# Substitutions in a nanobody designed against an ArsC family reductase

The target is a bacterial ArsC family reductase: MMTLYGIKNCDTVKAARQWLEQNTVEYRFHDLRSDGLTQELLLHWFEETDWKTLLNQRSTSWRQLDDGQKSDLSETKALHLMQAFPTLIKRPVLDTGSQIIIGFKAEDYQSRLS

The starting binder is a nanobody (VHH): QVQLVESGGGLVQAGGSLRLSCAASGFTGSILLMGWYRQAPGKQRELVAAIANPTLTNYADFVEGRFTISRGNAKNTVYLQMNSLSVEDTAVYYCATLLHPRRGRFEWYWGQGTQVTVSS

This is the structural model for those sequences.
């Protein structure tokens, strides 16, 4: 059972869900805002990839942080910021049970899931 | 010590309003963000609202535009204006801050909580 993590109104999350459904991939959707976003989940992702890779520096939330809030960024600081402001996390995150896939590109999903 | 003192909780009729406040003290560093969490009996503590600065806030979906989080001018105080309260909002409300103490890493600090009870 694969789990797709994201925020339901996000365009890339919607596109990933549509691709999975059209390709008959069984998955569960986990909404980071309503279904929970724990430190344990984020730390699991940090172990599977680098927290810097998960950080969405293109987000409005990132641009709204001031220089002091961005300075000396560490894994611990990123963990707390991401938990409080989930839009700081690149979306979607697909957990296949063996790996995580960050973001959505149809060709990437096709090559990794087929 | 770091101390978080909440106030403003109490009993209110459905449809009514409350304003929660929380003041942080006992630190010399900076506050990265402040927030309000709540916990109803038998449920897990859940985020209500968080604020990093005047342009960056986050609200739980259940807030539905009814609550407003803000920081005071001194930046060590956080407020939660709660309007159109319903029975489902009954919970203990906790102030939380992520701050850098004098020497150390950023850590979460929690208040003792303030009870909000909404009667029908």

The site combines helical and loop residues of the target. Its hydrophobic patch of Leu65, Leu81, Ala84 and Phe85 meets the nanobody's first two binding loops, CDR1 and CDR2. Target Arg33, Gln64 and Gln69 supply hydrogen bonds, while target Lys77 and His80 face CDR3. Residues are numbered sequentially along each chain, not by an antibody scheme.

Every structure and binding effect described here is computed, not measured. Each trial modifies the incumbent, the best design so far, and is compared with it.

## 1. Leu56Ile

Leu56Ile in CDR2 gives a poorer predicted binder. The leucine rests against target Ser61, Leu65 and Phe85, whereas the variant yields no reliable model of the complex. Isoleucine is the same size but branches nearer the backbone, which suggests that shape matters here.

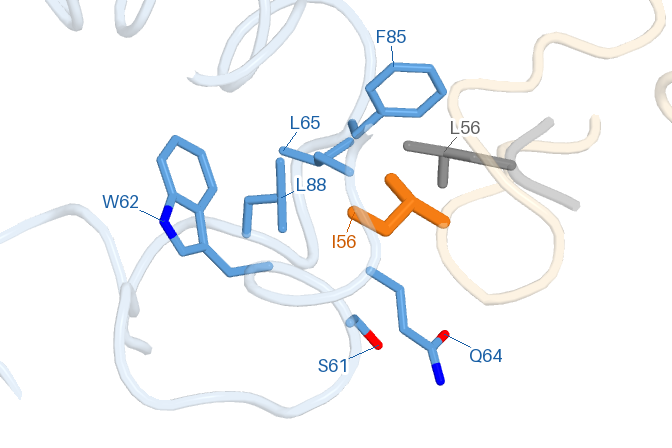
Leu56Ile, with the old side chain in gray, the new one in orange and target residues, including Ser61, Leu65 and Phe85, in blue. The close-ups each come from a single predicted structure, whose polar contacts are dashed; the text follows the consensus of the predictions, so the two can differ.

## 2. Ala52Gly

With Ala52Gly in CDR2, predicted affinity falls. The alanine touches target Phe85 and hydrogen-bonds through its backbone to target Gln69. The variant's placement is uncertain, but removing the methyl group plausibly costs packing and loosens the loop.

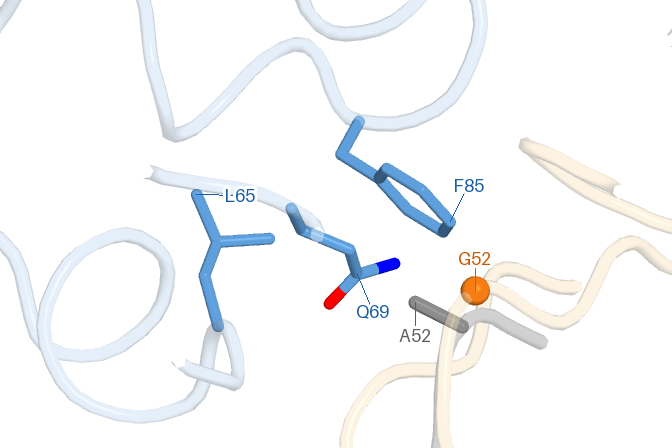
Ala52Gly beside target Leu65, Gln69 and Phe85.

## 3. Ala50Glu

The predicted effect of Ala50Glu in CDR2 is strongly negative. Alanine lies against the ring of target Phe85, and no dependable pose emerges with glutamate. A larger, charged side chain is probably hard to fit beside this hydrophobic surface.

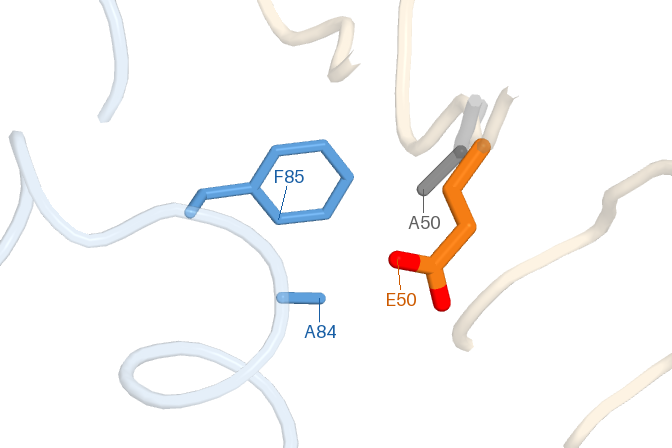
Ala50Glu near target Ala84 and Phe85.

## 4. Ile51Leu and Ala52Thr

The CDR2 pair Ile51Leu and Ala52Thr underperforms in silico. Binder Ile51 only grazes target Phe85, while Ala52 engages both that ring and target Gln69. Threonine's branch may crowd the space, but the new pose is uncertain and neither substitution is isolated.

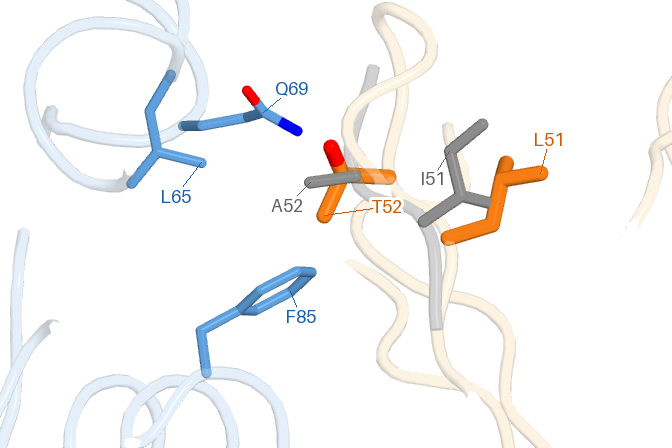
Ala52Thr and Ile51Leu with target Leu65, Gln69 and Phe85.

## 5. Trp108Gln

With Trp108Gln in CDR3, predicted affinity rises, and the variant becomes the incumbent. Both side chains lie against target His80, and binder Leu33 loses its packing with target Phe85, so the contacts do not explain the gain. A slimmer, polar side chain may suit this spot better than a bulky indole.

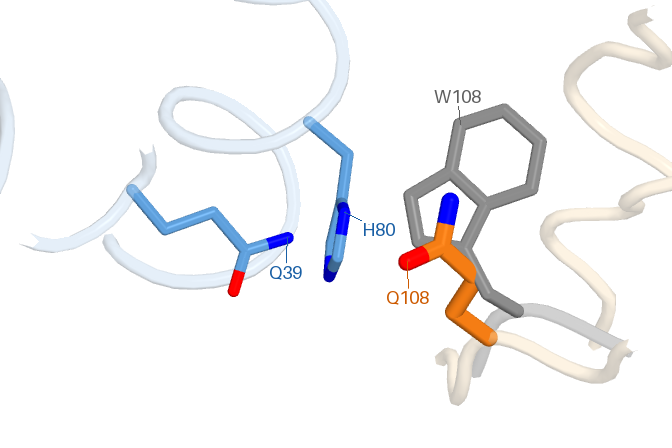
Trp108Gln near target Gln39 and His80.

## 6. Thr57Leu and Gln108Thr

Combining Thr57Leu in CDR2 with Gln108Thr in CDR3 makes a poorer predicted binder. Position 57 stays at the fringe of target Phe85, while the shorter Thr108 scarcely reaches target His80. Binder Phe106 picks up target Thr76, but the binder's Leu32 backbone loses its hydrogen bond to target Gln69. Either loss could contribute.

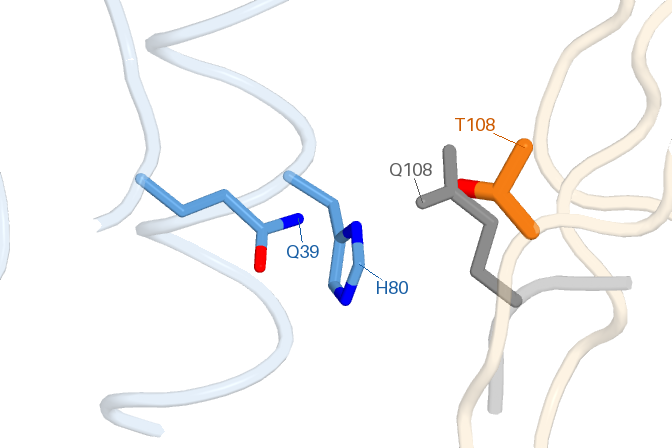
Gln108Thr near target Gln39 and His80.

## 7. Asn58Gln

Asn58Gln in CDR2 underperforms by a wide margin in silico. Asparagine hydrogen-bonds to target Arg33 and the backbone of target Ala84. Glutamine keeps only the packing with target Phe85, suggesting that an extra methylene carries the amide out of position. Binder Ala50 also leaves that ring, and binder Leu32 loses its backbone bond to target Gln69.

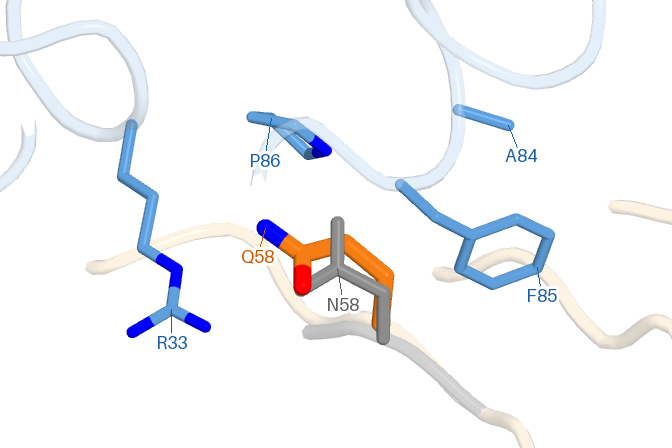
Asn58Gln among target Arg33, Ala84, Phe85 and Pro86.

## 8. Leu32Val, Asn58Leu, Leu98Phe and Arg105Lys

When Leu32Val, Asn58Leu, Leu98Phe and Arg105Lys alter all three loops together, predicted affinity falls sharply. The variant cannot be placed reliably. Leucine cannot make the side-chain hydrogen bonds of binder Asn58, and valine shortens a residue that lies against target Gln69, Lys77 and Leu81. Both are plausible costs, though the CDR3 changes near target His80 and Thr76 may also matter.

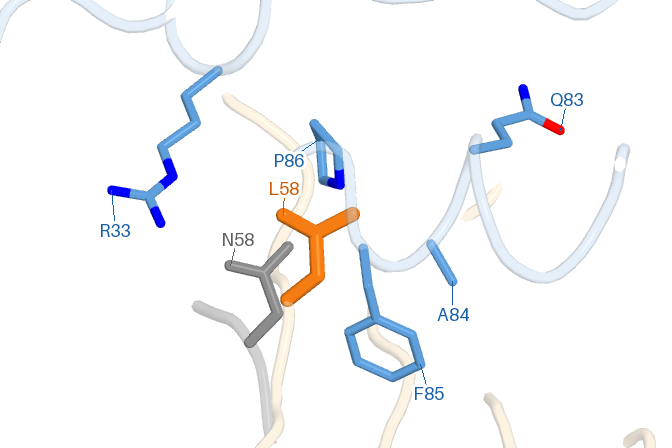
Asn58Leu with target Arg33, Ala84 and Phe85.

## 9. Thr55Arg, Pro101Leu, Arg105Val and Phe106Tyr

Thr55Arg in CDR2, with Pro101Leu, Arg105Val and Phe106Tyr in CDR3, gives a better predicted binder, and all four are carried forward. Arg55 keeps its backbone bond to target Gln64, adds packing and hydrogen bonding there, and forms a salt bridge with target Asp66. Tyr106, which adds a hydroxyl, hydrogen-bonds to target Asp72 and Lys77. Leu101 and Val105 make no persistent contact.

Binder His100 and Gly104 also gain bonds to target Asp72, while binder Leu32 loses its bond to target Gln69. The added polar contacts probably help, but no single substitution can take the credit.

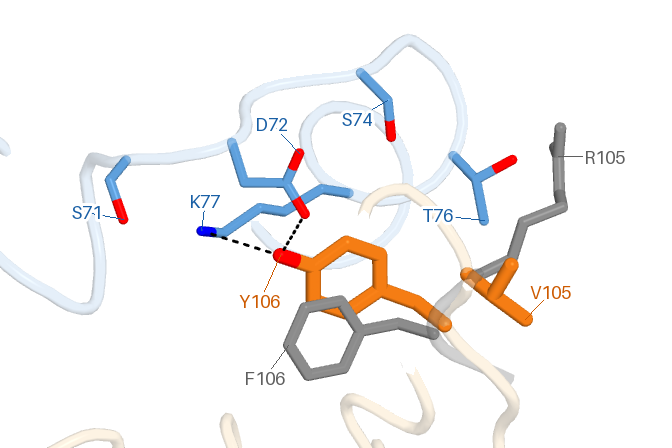
Phe106Tyr and Arg105Val near target Asp72, Thr76 and Lys77.

## 10. Ala50Val, Asn58Asp, Leu98Phe and Gly104Ala

Together, Ala50Val, Asn58Asp, Leu98Phe and Gly104Ala have a strongly negative predicted effect. Asp58 forms a salt bridge with target Arg33 but, lacking an amide donor, no longer bonds to the target's Ala84 backbone. Binder positions 100, 104 and 106 lose their bonds to target Asp72. Val50 adds packing with target Ala84 and Phe98 stays on target His80, apparently without making up the difference.

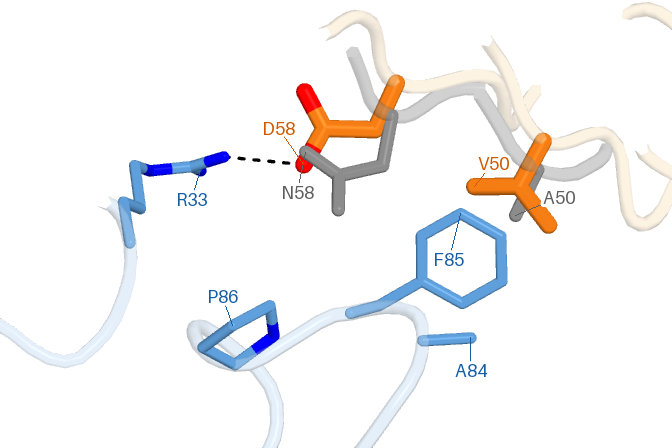
Asn58Asp and Ala50Val with target Arg33, Ala84 and Phe85.

## 11. Leu33Ser, Arg55Tyr, Thr57Ile and Gln108Trp

The variant with Leu33Ser, Arg55Tyr, Thr57Ile and Gln108Trp is a much poorer predicted binder. In CDR1, Ser33 keeps target Phe85 but gives up target His80 and Leu81. Tyr55 merely leans on target Gln64, without arginine's hydrogen bonds or salt bridge. Ile57 remains peripheral, Trp108 has no stable contact, and binder Asn58 lets go of target Arg33 and Phe85. The cost seems spread across the interface.

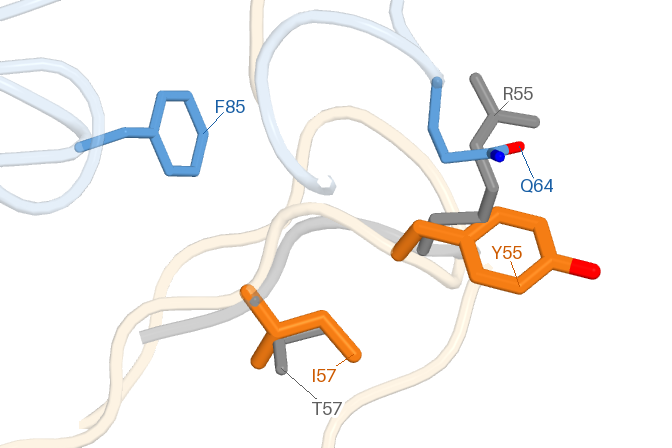
Arg55Tyr and Thr57Ile near target Gln64 and Phe85, with the old binder laid onto the new pose.

## 12. Leu32Trp, Thr57Trp, Leu98Asn and Tyr106His

Leu32Trp, Thr57Trp, Leu98Asn and Tyr106His leave predicted affinity about level, so the incumbent stays. Trp32 trades packing with target Gln69 for a backbone bond, Asn98 adds a hydrogen bond to target His80, and Trp57 only skims target Phe85. His106 touches target Asp72 and Lys77 without tyrosine's hydrogen bonds. Gains and losses may cancel.

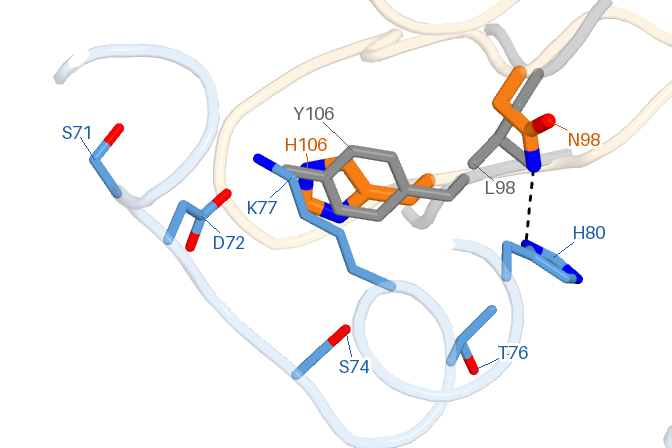
Tyr106His and Leu98Asn with target Asp72, Lys77 and His80.

## 13. Thr57Leu and Leu98Pro

The pair Thr57Leu and Leu98Pro outperforms the incumbent in silico, and both are kept. Their own contacts change little: Leu57 brushes target Phe85 and Pro98 rests on target His80. Around them, CDR3 gives up its hydrogen bonds to target Asp72, and the binder's Gly104 backbone bonds to target Ser74 and Thr76 instead. Binder Leu32 regains its bond to target Gln69. Proline's restricted backbone may reshape CDR3, though its role is not isolated.

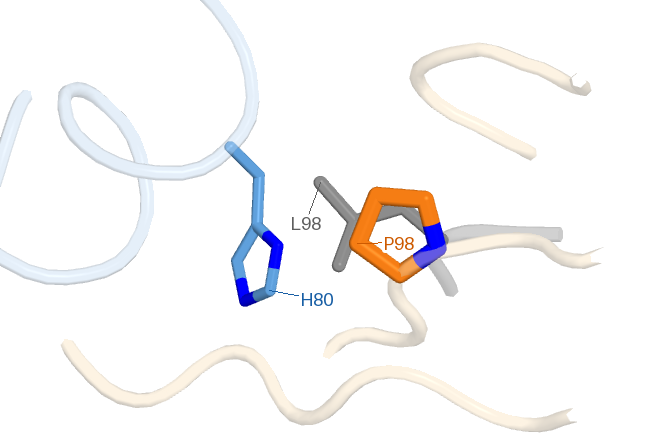
Leu98Pro beside target His80.

## 14. Ala52Met

With Ala52Met in CDR2, predicted affinity falls steeply. Methionine reaches target Gln69, Leu81 and Phe85, but the backbone bond to that glutamine disappears. Binder Leu32 loses its own bond there, along with its packing against target Lys77 and Leu81. The long side chain seems to displace its neighbor. Since glycine also underperforms, alanine appears well sized for the space.

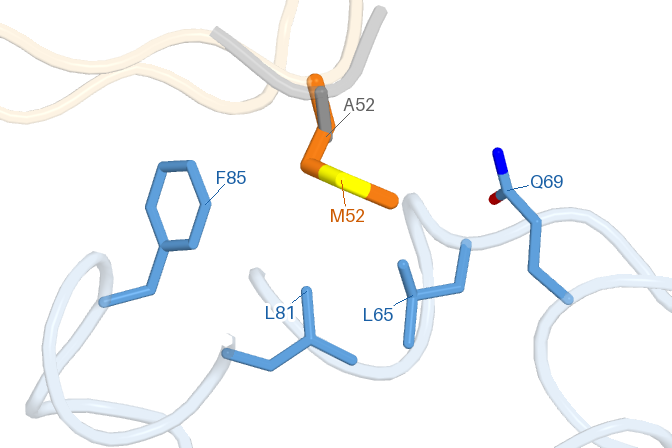
Ala52Met among target Leu65, Gln69, Leu81 and Phe85.

## 15. Leu32Phe, Leu33Phe, Leu57Ile and Tyr106His

The predicted effect of Leu32Phe, Leu33Phe, Leu57Ile and Tyr106His is negative. The CDR1 phenylalanines retain the leucines' contacts, Phe33 adds target His80, and Ile57 stays marginal. His106 keeps target Thr76 but shifts from target Lys77 toward Gln39, Leu43 and Leu79. Binder Gly104 loses its bonds to target Ser74 and Thr76, so a rearranged CDR3 may be the cost.

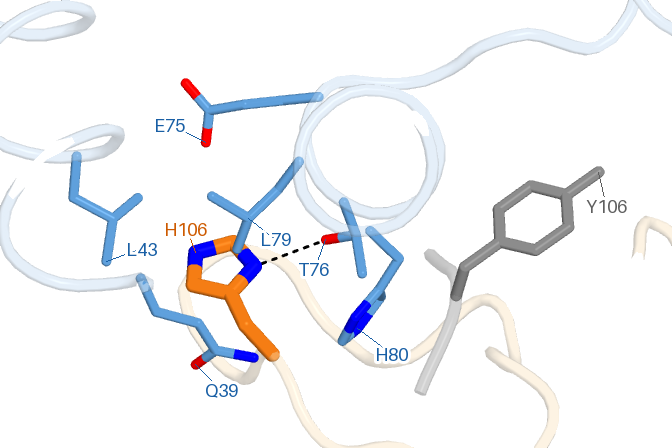
Tyr106His near target Gln39, Leu43, Thr76 and Leu79, with the old binder laid onto the new pose.

## 16. Leu56Tyr

Leu56Tyr in CDR2 makes a far poorer predicted binder. Tyrosine keeps leucine's packing partners and adds hydrogen bonds to target Ser61 and Thr87. However, binder Asn53 loses its bond to target Gln69, binder Arg55 its backbone bond to target Gln64, and binder Leu33 its packing with target Leu81. Making room for the ring probably disturbs the surrounding fit.

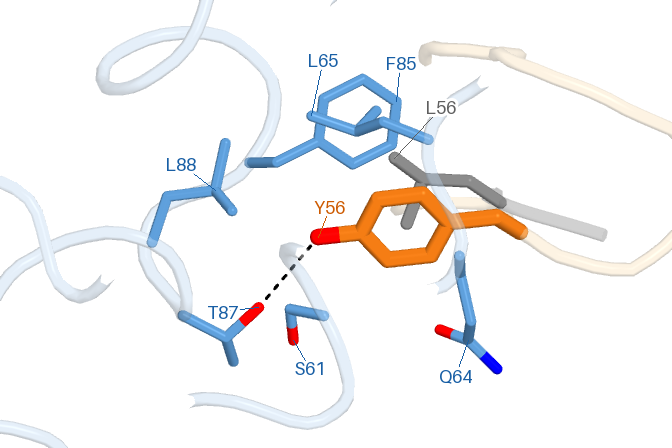
Leu56Tyr with target Ser61, Gln64, Leu65, Phe85 and Thr87.

## 17. Gln108Trp

Gln108Trp, which restores the starting residue in CDR3, underperforms in silico. Glutamine now hardly reaches target His80, whereas tryptophan packs against it and hydrogen-bonds to it. Binder Tyr106 meanwhile shifts its packing from target Thr76 to His80. These contacts do not clearly explain the result, but it agrees with trial 5.

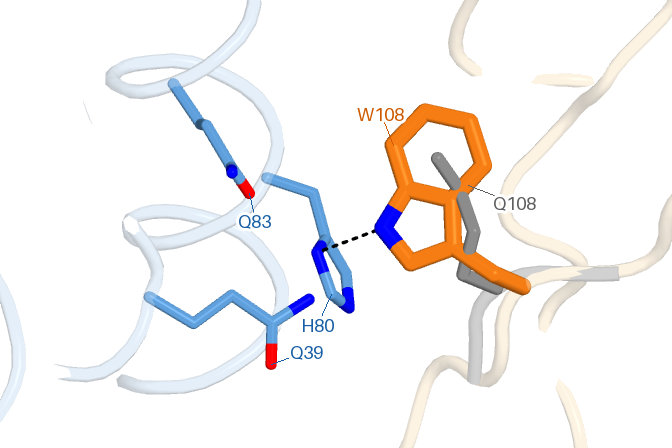
Gln108Trp near target Gln39, His80 and Gln83.

## 18. Leu56Phe, Leu57Val, Asn58Ser and Gly104Ala

With Leu56Phe, Leu57Val, Asn58Ser and Gly104Ala, predicted affinity falls a long way. No trustworthy pose is available to show why. Phenylalanine may crowd the space by target Leu65, serine may be too short to link target Arg33 and Ala84, and alanine may hinder the backbone's approach to target Ser74 and Thr76.

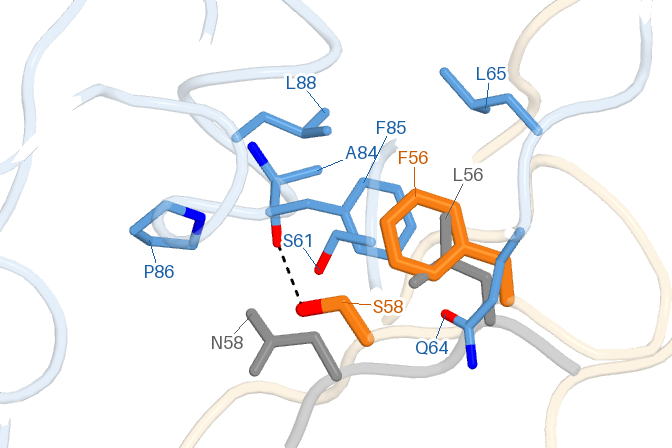
Leu56Phe and Asn58Ser with target Ser61, Leu65, Ala84 and Phe85.

## The resulting design

The best design comes from trial 13 and is a far better predicted binder than the start. It carries Thr55Arg, Thr57Leu, Leu98Pro, Pro101Leu, Arg105Val, Phe106Tyr and Trp108Gln.

Its sequence is: QVQLVESGGGLVQAGGSLRLSCAASGFTGSILLMGWYRQAPGKQRELVAAIANPRLLNYADFVEGRFTISRGNAKNTVYLQMNSLSVEDTAVYYCATPLHLRRGVYEQYWGQGTQVTVSS

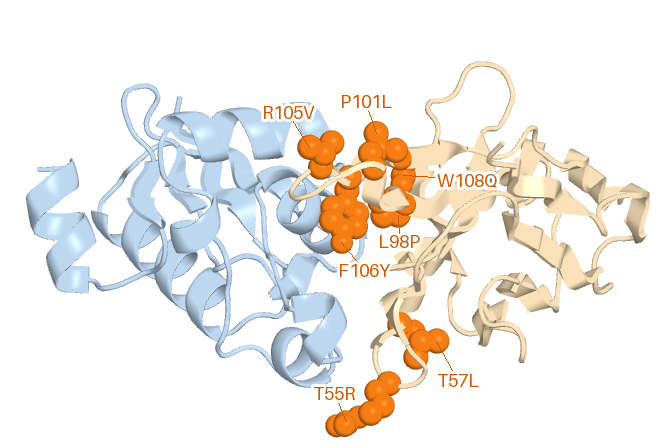
The whole final complex, with the target in pale blue, the binder in pale orange and side chains that differ from the start as orange spheres.

## What this target wants from a binder

The predictions favor a close fit around target Phe85, with alanine at binder positions 50 and 52 and leucine at 56. They favor asparagine at 58, whose amide links target Arg33 and the Ala84 backbone. Hydrophobic binder residues at 32 and 33 cover target Leu81, while binder Asn53 hydrogen-bonds to target Gln64 and Gln69. In the confidently modelled final interface, target Arg33 also bonds to the binder's Tyr59 backbone and pairs with framework Asp61.

Around this core, the favored binder has Arg55 on target Gln64, Pro98 on target His80, and Gly104 and Tyr106 along target Ser74, Thr76 and Lys77, though these choices are tested only in combinations. At binder position 108, glutamine is preferred to tryptophan.

The predictions argue against glutamate at binder position 50, shrinking or enlarging 52, beta-branched or aromatic residues at 56, and replacing Asn58. A larger side chain that gains contacts can still lower predicted affinity, so check what its neighbors lose.